Biochemist: The target is an NAD(P)-binding domain-containing protein from Gemmatirosa kalamazoonensis, possibly just one domain of it: MARHGVRRLVAVSAGGVGESLDRCSWAVRRMVATANLGVAYRDLAAMEATLAASDLDWCVVRPVTLVDGEPTGRARPVERYGLFSVVRRADVAAFMLAAAESPSLGSRAVMVGSG

The starting binder is a 120-residue nanobody: QVQLVETGGGLVQAGGSLRLSCAASGNISGIDLMGWFRQAPGKQRELVAAINSNGVPVYADSVKGRFTISRDNTKGSVYLQMNSLKPEDTAVYYCAARRLVRPYIYEVYWGRGTQVTVSS

Co-folded model of the target and the binder:
Amino acid sequence: MARHGVRRLVAVSAGGVGESLDRCSWAVRRMVATANLGVAYRDLAAMEATLAASDLDWCVVRPVTLVDGEPTGRARPVERYGLFSVVRRADVAAFMLAAAESPSLGSRAVMVGSG
Amino acid sequence: QVQLVETGGGLVQAGGSLRLSCAASGNISGIDLMGWFRQAPGKQRELVAAINSNGVPVYADSVKGRFTISRDNTKGSVYLQMNSLKPEDTAVYYCAARRLVRPYIYEVYWGRGTQVTVSS
Repeated sequence: MARHGVRRLVAVSAGGVGESLDRCSWAVRRMVATANLGVAYRDLAAMEATLAASDLDWCVVRPVTLVDGEPTGRARPVERYGLFSVVRRADVAAFMLAAAESPSLGSRAVMVGSG
Repeated sequence: QVQLVETGGGLVQAGGSLRLSCAASGNISGIDLMGWFRQAPGKQRELVAAINSNGVPVYADSVKGRFTISRDNTKGSVYLQMNSLKPEDTAVYYCAARRLVRPYIYEVYWGRGTQVTVSS
């Protein structure tokens, strides 16, 4: 444990929230802009802003498109969010648990897809 | 389960046109996104065009102005009109569909592909 008394939080957001929109493909950016997703994305951005203003040790996981399936252990940070890119929800959950066990979460957001 | 079947591929001279069709069958309720990808030999599969349930399309820069995607939500079909074809458009073209199956959880389906060959 890196610091005594610091509260810790791992939360889930979505790929394309905040600055991660710049790392989305042109197709994803266009679809986000034209889809009726603005309310959900504003709520997630507000949640992320609350964490960023806090004194917590936090990690926000921003998954690409979630699908079902048995865990594969393949969830990892990705640089780009492409249209039809998927990650299994079980693999995101495993990624979040592994992050929660780290000595420091780094108070950062990470986009997660399948490797 | 959704099955996707592409038709309309073939051999065409440069400058010609083809119309690809993709029919979805099975449980097509909840399909919110359909699209076309292509893969040329030795290349990675790339997005060509996609269209959401509201009829809003996106296109790769390499095909803008030449290709038109359209969709029939009632039939679960998506179409790609390809005009002014070039040899570099030669590829296997794959249909893809995304279906919302539970809140926030999707399934993604792929067709088997149809060959498009553009002779120079």

Where do they meet?

Structural biologist: Numbering each chain sequentially, with no antibody scheme, the nanobody covers a hydrophobic patch formed by target Trp26, Met31, Leu83, Phe84 and Val86. Its CDR3 loop also runs along the target strand from Thr65 to Val67 and reaches Asp68. All structures and binding effects here come from computation, not experiment.

Biochemist: Does combining Ile51 to Val, Val56 to Thr, Arg98 to Tyr and Val108 to Ala make the nanobody a weaker binder?

Structural biologist: Yes, it is predicted to be far weaker. Originally, CDR2 residues Ile51 and Val56 graze target Met31 and rest on Thr34, respectively, while CDR3 residues Arg98 and Val108 cover target Phe84 and Val86. The variant has no reliable pose, and no single mutation can be blamed. The starting design remains the current lead.

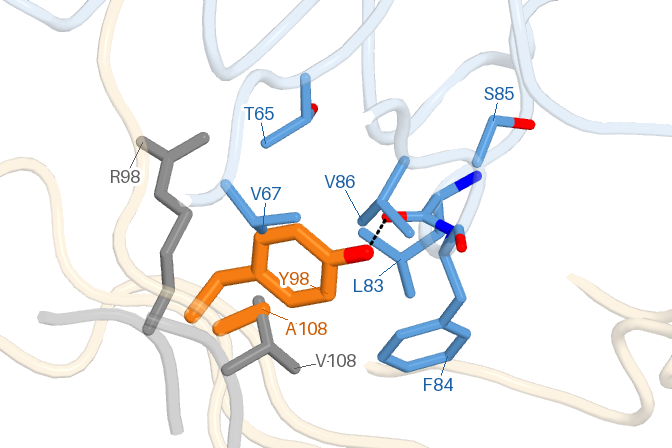
Arg98 to Tyr and Val108 to Ala, with old side chains gray, new ones orange, and target residues including Phe84 and Val86 blue. Throughout, dashed lines are the polar contacts of just the one model drawn; the text counts only contacts that most of the models share.

Biochemist: How would you categorise Met34 to Val?

Structural biologist: As affinity-neutral in the predictions, so it is not kept. Either side chain at this CDR1 position only brushes target Phe84, leaving little to gain or lose.

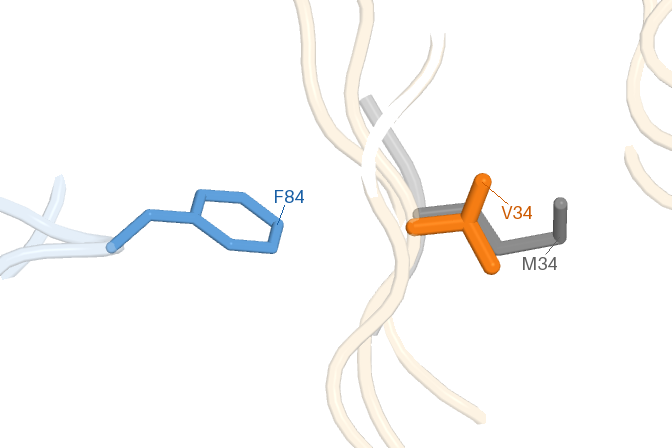
Met34 to Val beside target Phe84.

Biochemist: What does Tyr104 to Phe do for target engagement?

Structural biologist: Little change is expected, and Tyr104 stays. This CDR3 tyrosine skims target Leu66, whereas phenylalanine, lacking the hydroxyl, settles against target Ala40. Binder Leu47 meanwhile loses target Leu83, so the changes may cancel.

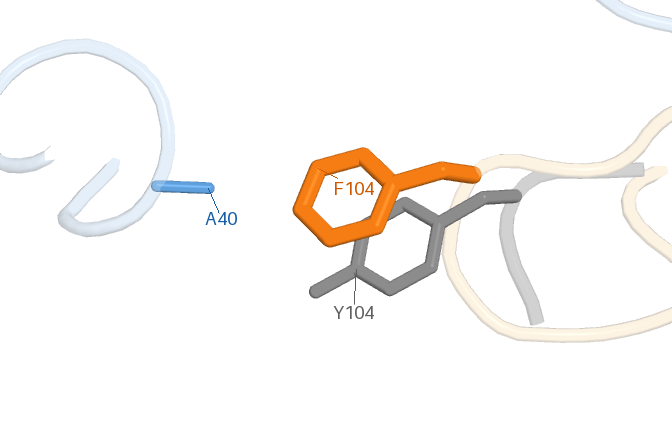
Tyr104 to Phe beside target Ala40.

Biochemist: Would the Leu33 to Tyr variant bind less well than the current lead?

Structural biologist: No, it is predicted to bind better and becomes the current lead. In CDR1, leucine contacts target Met31 and Phe84, while tyrosine spans Met31 and Leu83. Binder Arg98 gains hydrogen bonds to target Thr65 and the Leu83 backbone. This arrangement apparently outweighs some packing lost by binder Leu47, Asn52 and Val58.

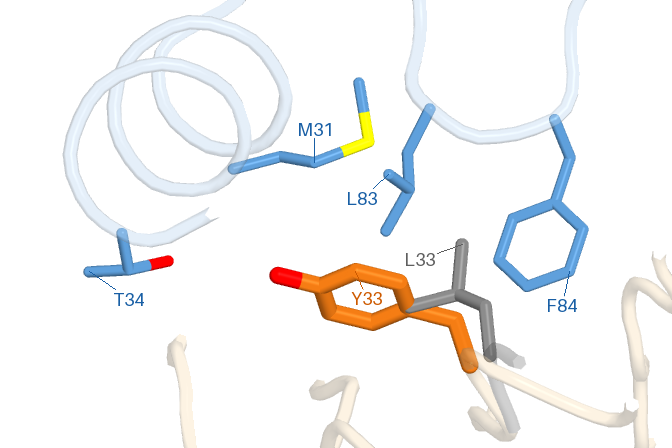
Leu33 to Tyr among target Met31, Thr34, Leu83 and Phe84.

Biochemist: Does Asn52 to Tyr improve, impair or maintain binding?

Structural biologist: It impairs predicted binding and is dropped. This CDR2 asparagine hardly reaches target Thr34. Tyrosine gains packing against target Met31, but binder Arg98 loses its bond to the target Leu83 backbone, so accommodating the ring may disturb the fit elsewhere.

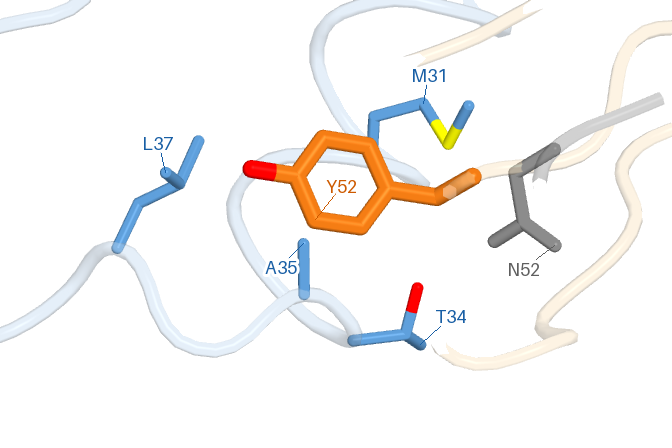
Asn52 to Tyr near target Met31, Thr34, Ala35 and Leu37.

Biochemist: Suppose someone changes Arg98 to Pro. Is that an upgrade?

Structural biologist: No, a large computed downgrade. Arginine supplies two hydrogen bonds and lies against target Phe84, whereas the proline variant cannot be placed confidently. Proline donates no hydrogen bonds and restricts the backbone, which could distort CDR3.

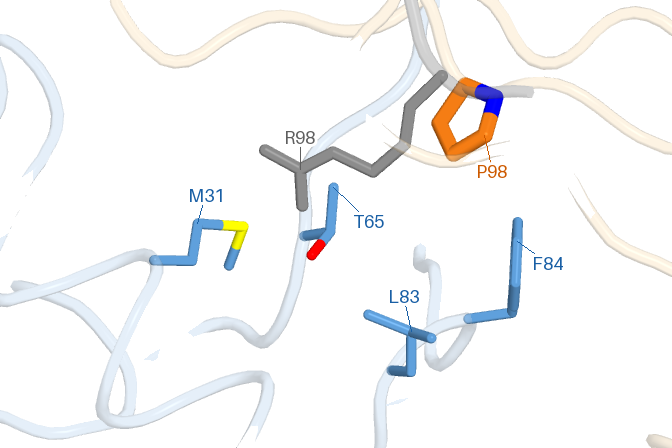
Arg98 to Pro near target Met31, Thr65, Leu83 and Phe84.

Biochemist: I wonder whether Ala96 to Leu makes a weaker binder.

Structural biologist: Yes, weaker by prediction. Both residues meet target Phe84 from the base of CDR3, and binder Leu47 now touches that ring too. However, binder Arg98 loses its bond to the target Leu83 backbone. The added bulk may shift an already snug fit.

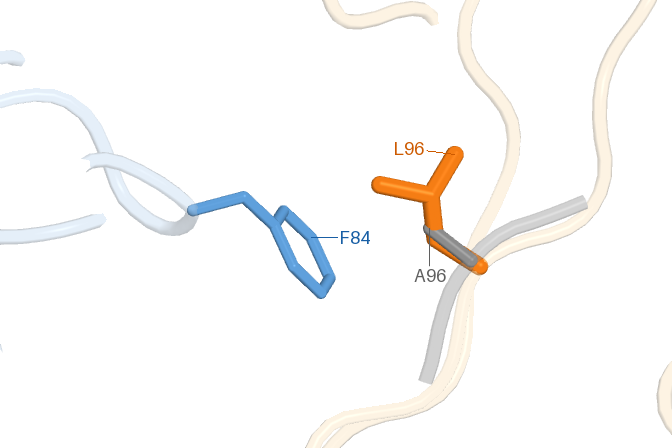
Ala96 to Leu beside target Phe84.

Biochemist: Which category does Arg98 to Leu fall into?

Structural biologist: Affinity-reducing, as modelled. Leucine preserves the packing against target Phe84 but cannot hydrogen-bond to Thr65 or the Leu83 backbone. The cost could come from putting a purely hydrophobic group beside those polar atoms, so this does not prove that the bonds themselves are essential.

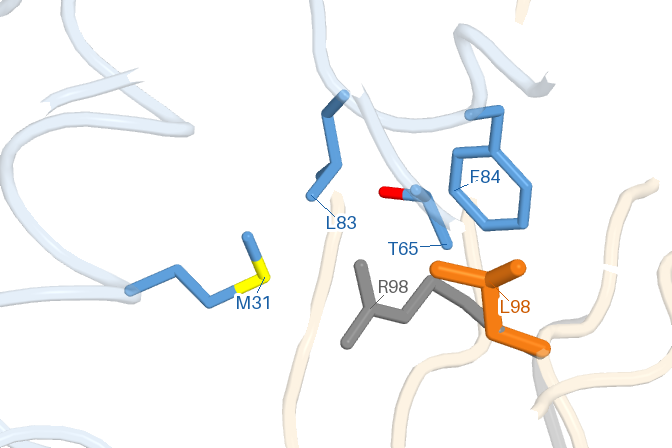
Arg98 to Leu near target Met31, Thr65, Leu83 and Phe84.

Biochemist: What consequence do you predict for Val108 to Trp?

Structural biologist: Much weaker engagement is expected. In the current lead, this CDR3 valine nestles against target Phe84 and Val86. With tryptophan no dependable pose emerges, plausibly because the indole is too large for the space.

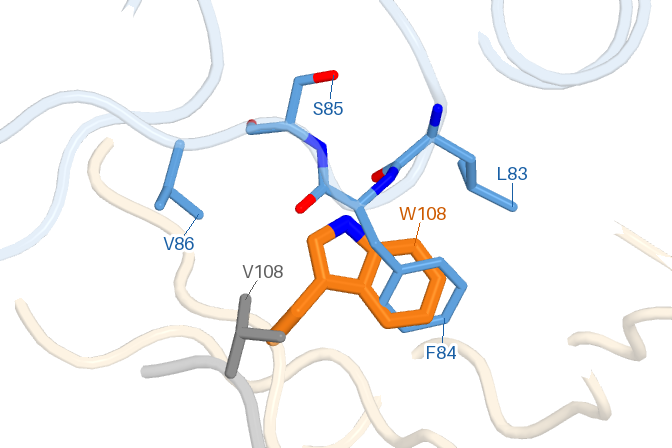
Val108 to Trp, laid onto the earlier design's pose, near target Phe84 and Val86.

Biochemist: Would Val58 to Gly bind less well?

Structural biologist: No, modelled binding is better, and Gly58 joins Tyr33 in the current lead. Valine in CDR2 presses on target Trp26, Ala27 and Arg30, while glycine only grazes Trp26 and Arg30. The contacts alone do not explain the gain, though removing the side chain may let CDR2 settle more easily against that helix.

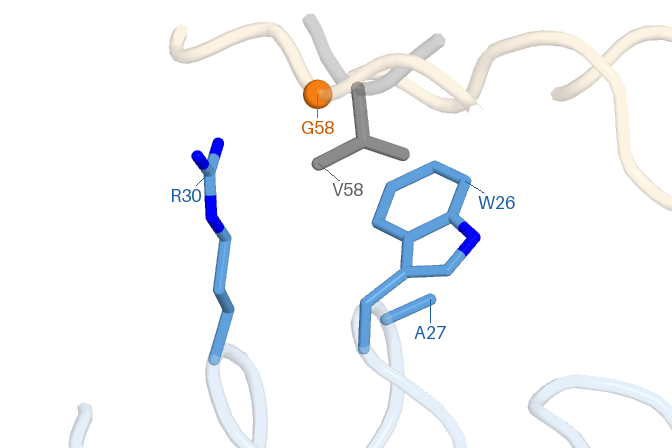
Val58 to Gly beside target Trp26, Ala27 and Arg30.

Biochemist: With Gly58 in place, what is your estimate for Asn52 to Tyr?

Structural biologist: It is again expected to impair binding, so Asn52 stays. Neither residue holds a steady contact with the target in this background, which leaves the loss unexplained.

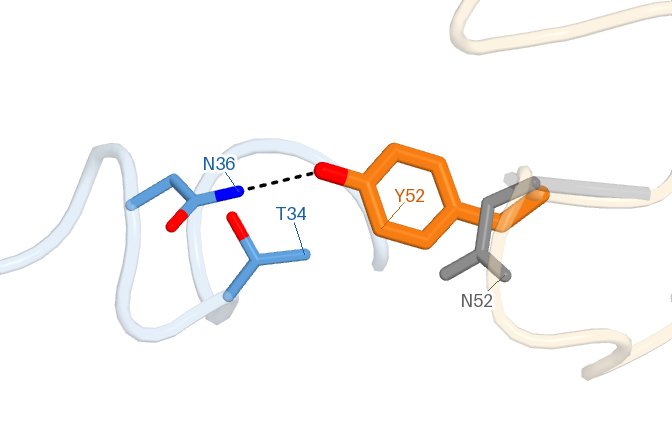
Asn52 to Tyr near target Thr34 and Asn36.

Biochemist: Would reverting Tyr33 to Leu be an upgrade?

Structural biologist: No, a predicted downgrade. Leucine keeps target Met31 but trades Leu83 for Phe84. Binder Arg98 loses its bond to the target backbone, and binder Trp110 leaves target Phe84. New contacts from binder Asn52 and Val56 to target Thr34 apparently cannot compensate.

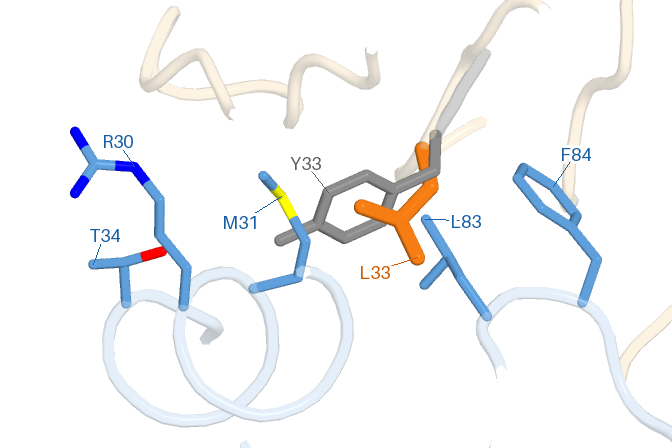
Tyr33 to Leu among target Met31, Thr34, Leu83 and Phe84.

Biochemist: Is the binder weaker with Tyr33 to Phe, Arg102 to Lys, Tyr104 to Arg and Tyr106 to Leu together?

Structural biologist: Yes, far weaker in the predictions, with no trustworthy pose. Beforehand, binder Tyr33 spans target Met31 and Leu83. In CDR3, Arg102 forms a salt bridge with target Asp68, Tyr104 meets target Ala40, and Tyr106 rests on target Thr65 while pairing backbones with Leu66. Disturbing so much of that loop may be costly, but the four effects cannot be separated.

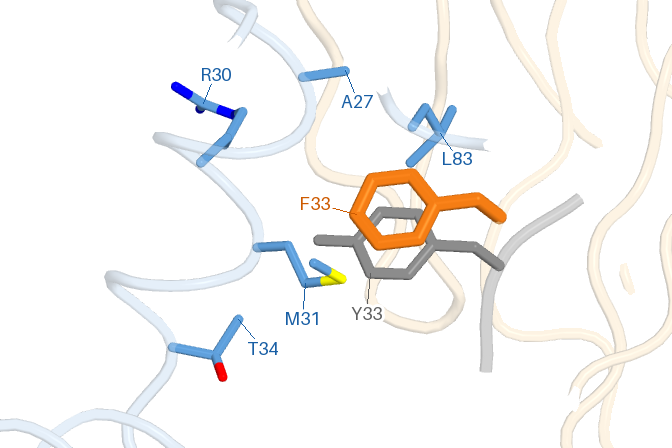
Tyr33 to Phe near target Arg30, Met31 and Leu83.

Biochemist: Categorise this combination: Asn52 to Tyr, Pro57 to Thr, Tyr59 to Gln and Arg98 to Lys.

Structural biologist: Affinity-enhancing, as computed, and all four enter the current lead. Where Asn52 has no steady contact, Tyr52 hydrogen-bonds to the target Ala27 backbone and lies against Arg30, Met31 and Leu83. Also in CDR2, Thr57 retains proline's backbone bond to target Arg30, and Gln59, like tyrosine, skims target Trp26. Lys98 keeps arginine's contacts and adds packing against target Thr65. Binder Ala60 gains target Trp26, while binder Trp110 loses target Phe84.

Since Tyr52 alone fares worse twice, its effect seems to depend on its companions, and no one mutation earns the credit.

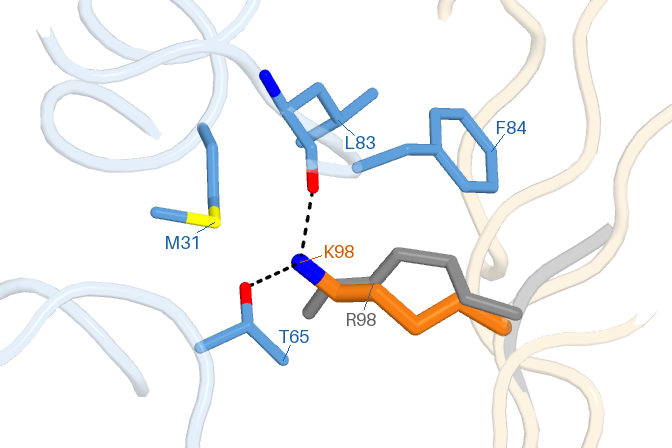
Arg98 to Lys near target Met31, Thr65, Leu83 and Phe84.

Biochemist: How does Val108 to Leu affect engagement?

Structural biologist: No real change is predicted, so Val108 stays. Leucine keeps target Val86 and adds Phe84, which binder Trp110 also regains. A modestly larger aliphatic side chain seems to fit without helping.

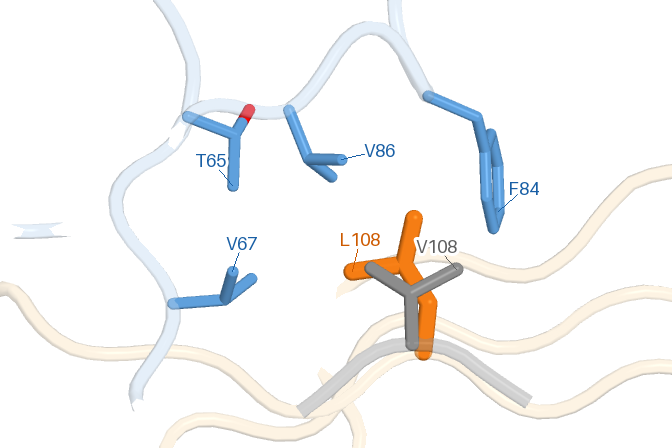
Val108 to Leu near target Thr65, Val67, Phe84 and Val86.

Biochemist: Would Tyr33 to Trp bind less well than the current lead?

Structural biologist: Yes, less well, as modelled. Tryptophan holds target Leu83 but gives up Met31, and binder Ala60 loses target Trp26. The larger ring may be unable to sit against both of tyrosine's partners at once.

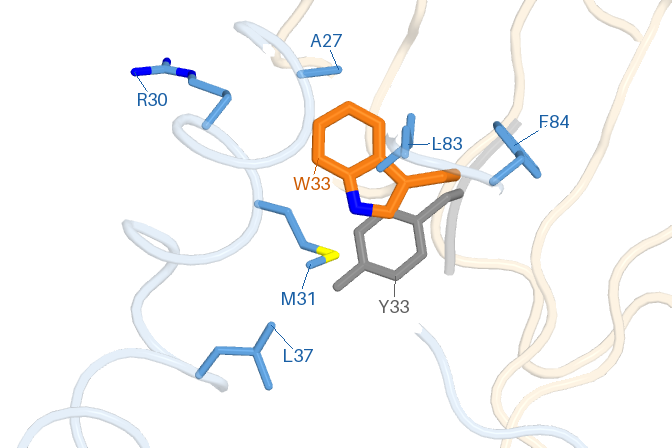
Tyr33 to Trp near target Met31, Leu83 and Phe84.

Biochemist: Does Lys98 to Ser improve, impair or maintain binding?

Structural biologist: It is expected to maintain it, and Lys98 stays. Serine loses both hydrogen bonds and the packing against target Thr65, and scarcely reaches Phe84. Binder Ala60 also loses target Trp26, but binder Tyr33 picks up target Phe84, perhaps compensating. Those bonds therefore look dispensable here, and a small polar residue may avoid leucine's earlier penalty.

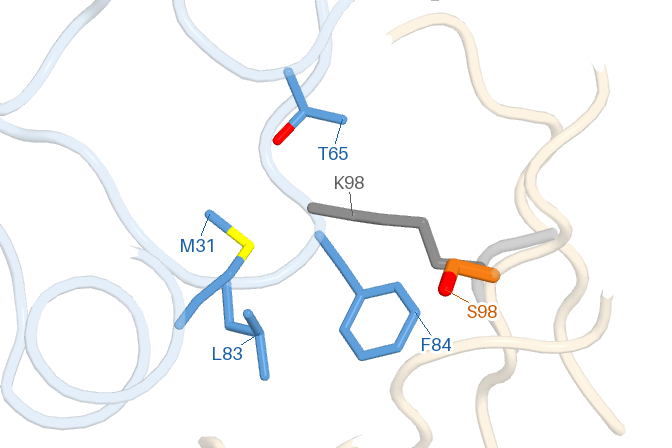
Lys98 to Ser near target Met31, Thr65, Leu83 and Phe84.

Biochemist: Suppose Tyr33 to Val, Gly58 to Trp, Gln59 to Val and Val108 to Trp come together. An upgrade?

Structural biologist: No, a steep predicted downgrade, without a convincing pose. In the current lead, Tyr33 contacts target Met31 and Leu83, Gly58 and Gln59 brush target Trp26, and Val108 meets target Val86. Trp108 is a suspect, given its earlier result alone, although bulk at 58 or a shorter reach at 33 could contribute.

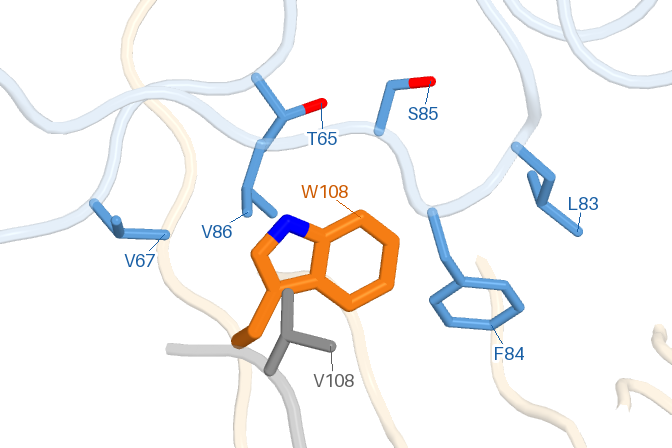
Val108 to Trp near target Thr65, Val67, Phe84 and Val86.

Biochemist: Does Tyr33 to Met make a weaker binder?

Structural biologist: Not weaker, just about equivalent by prediction, so Tyr33 stays. Methionine reaches the same target pair, Met31 and Leu83, although binder Tyr104 loses target Ala40. Spanning that pair appears to matter more than having a ring or a hydroxyl.

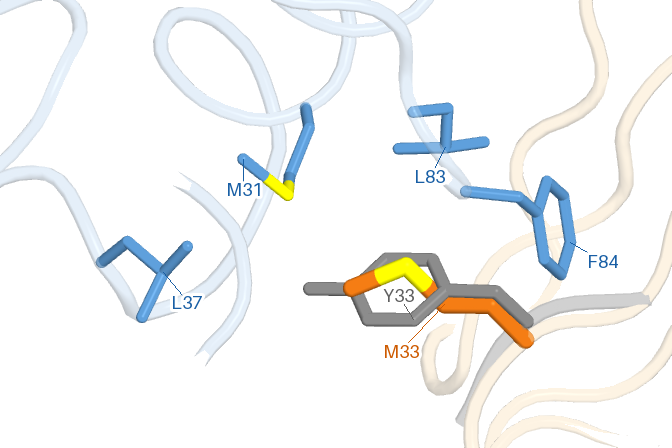
Tyr33 to Met among target Met31, Leu37, Leu83 and Phe84.

Biochemist: Which design comes out best overall?

Structural biologist: The one carrying Leu33 to Tyr, Asn52 to Tyr, Pro57 to Thr, Val58 to Gly, Tyr59 to Gln and Arg98 to Lys. It has a confidently modelled interface and is predicted to bind far better than the start. Its sequence is: QVQLVETGGGLVQAGGSLRLSCAASGNISGIDYMGWFRQAPGKQRELVAAIYSNGVTGQADSVKGRFTISRDNTKGSVYLQMNSLKPEDTAVYYCAAKRLVRPYIYEVYWGRGTQVTVSS

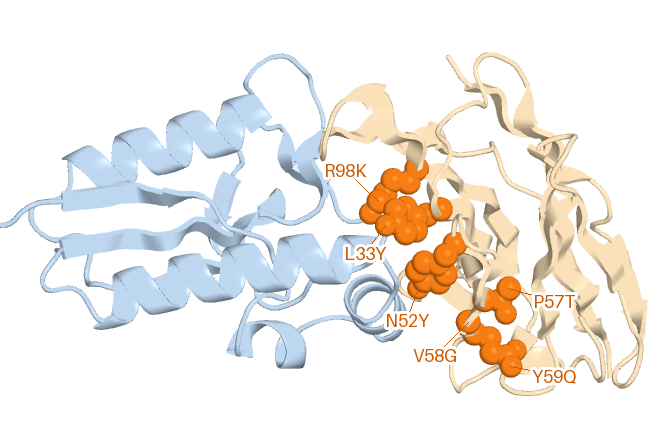
The whole final complex, with the target pale blue, the binder pale orange, and side chains that differ from the start as orange spheres.

Biochemist: So what does this target want from a binder?

Structural biologist: The predictions favor hydrophobic side chains of the right size. Binder position 33 does best with tyrosine or methionine spanning target Met31 and Leu83. Binder Phe37 and a small Ala96 cover target Phe84, and valine or leucine at 108 covers target Val86. Position 98 accepts polar residues, whether arginine, lysine or serine.

Against the target helix bearing Trp26 and Arg30, they favor glycine over valine at binder position 58, and Tyr52 only alongside its companion mutations. In CDR3, Ile105 packs along the target strand, Tyr106 pairs with the target Leu66 backbone, and Arg102 bridges to target Asp68, though no variant tests these individually.

The predictions argue against leucine or tryptophan at 33, leucine at 96, leucine or proline at 98, and tryptophan at 108. On this surface, fit appears to count for more than added bulk.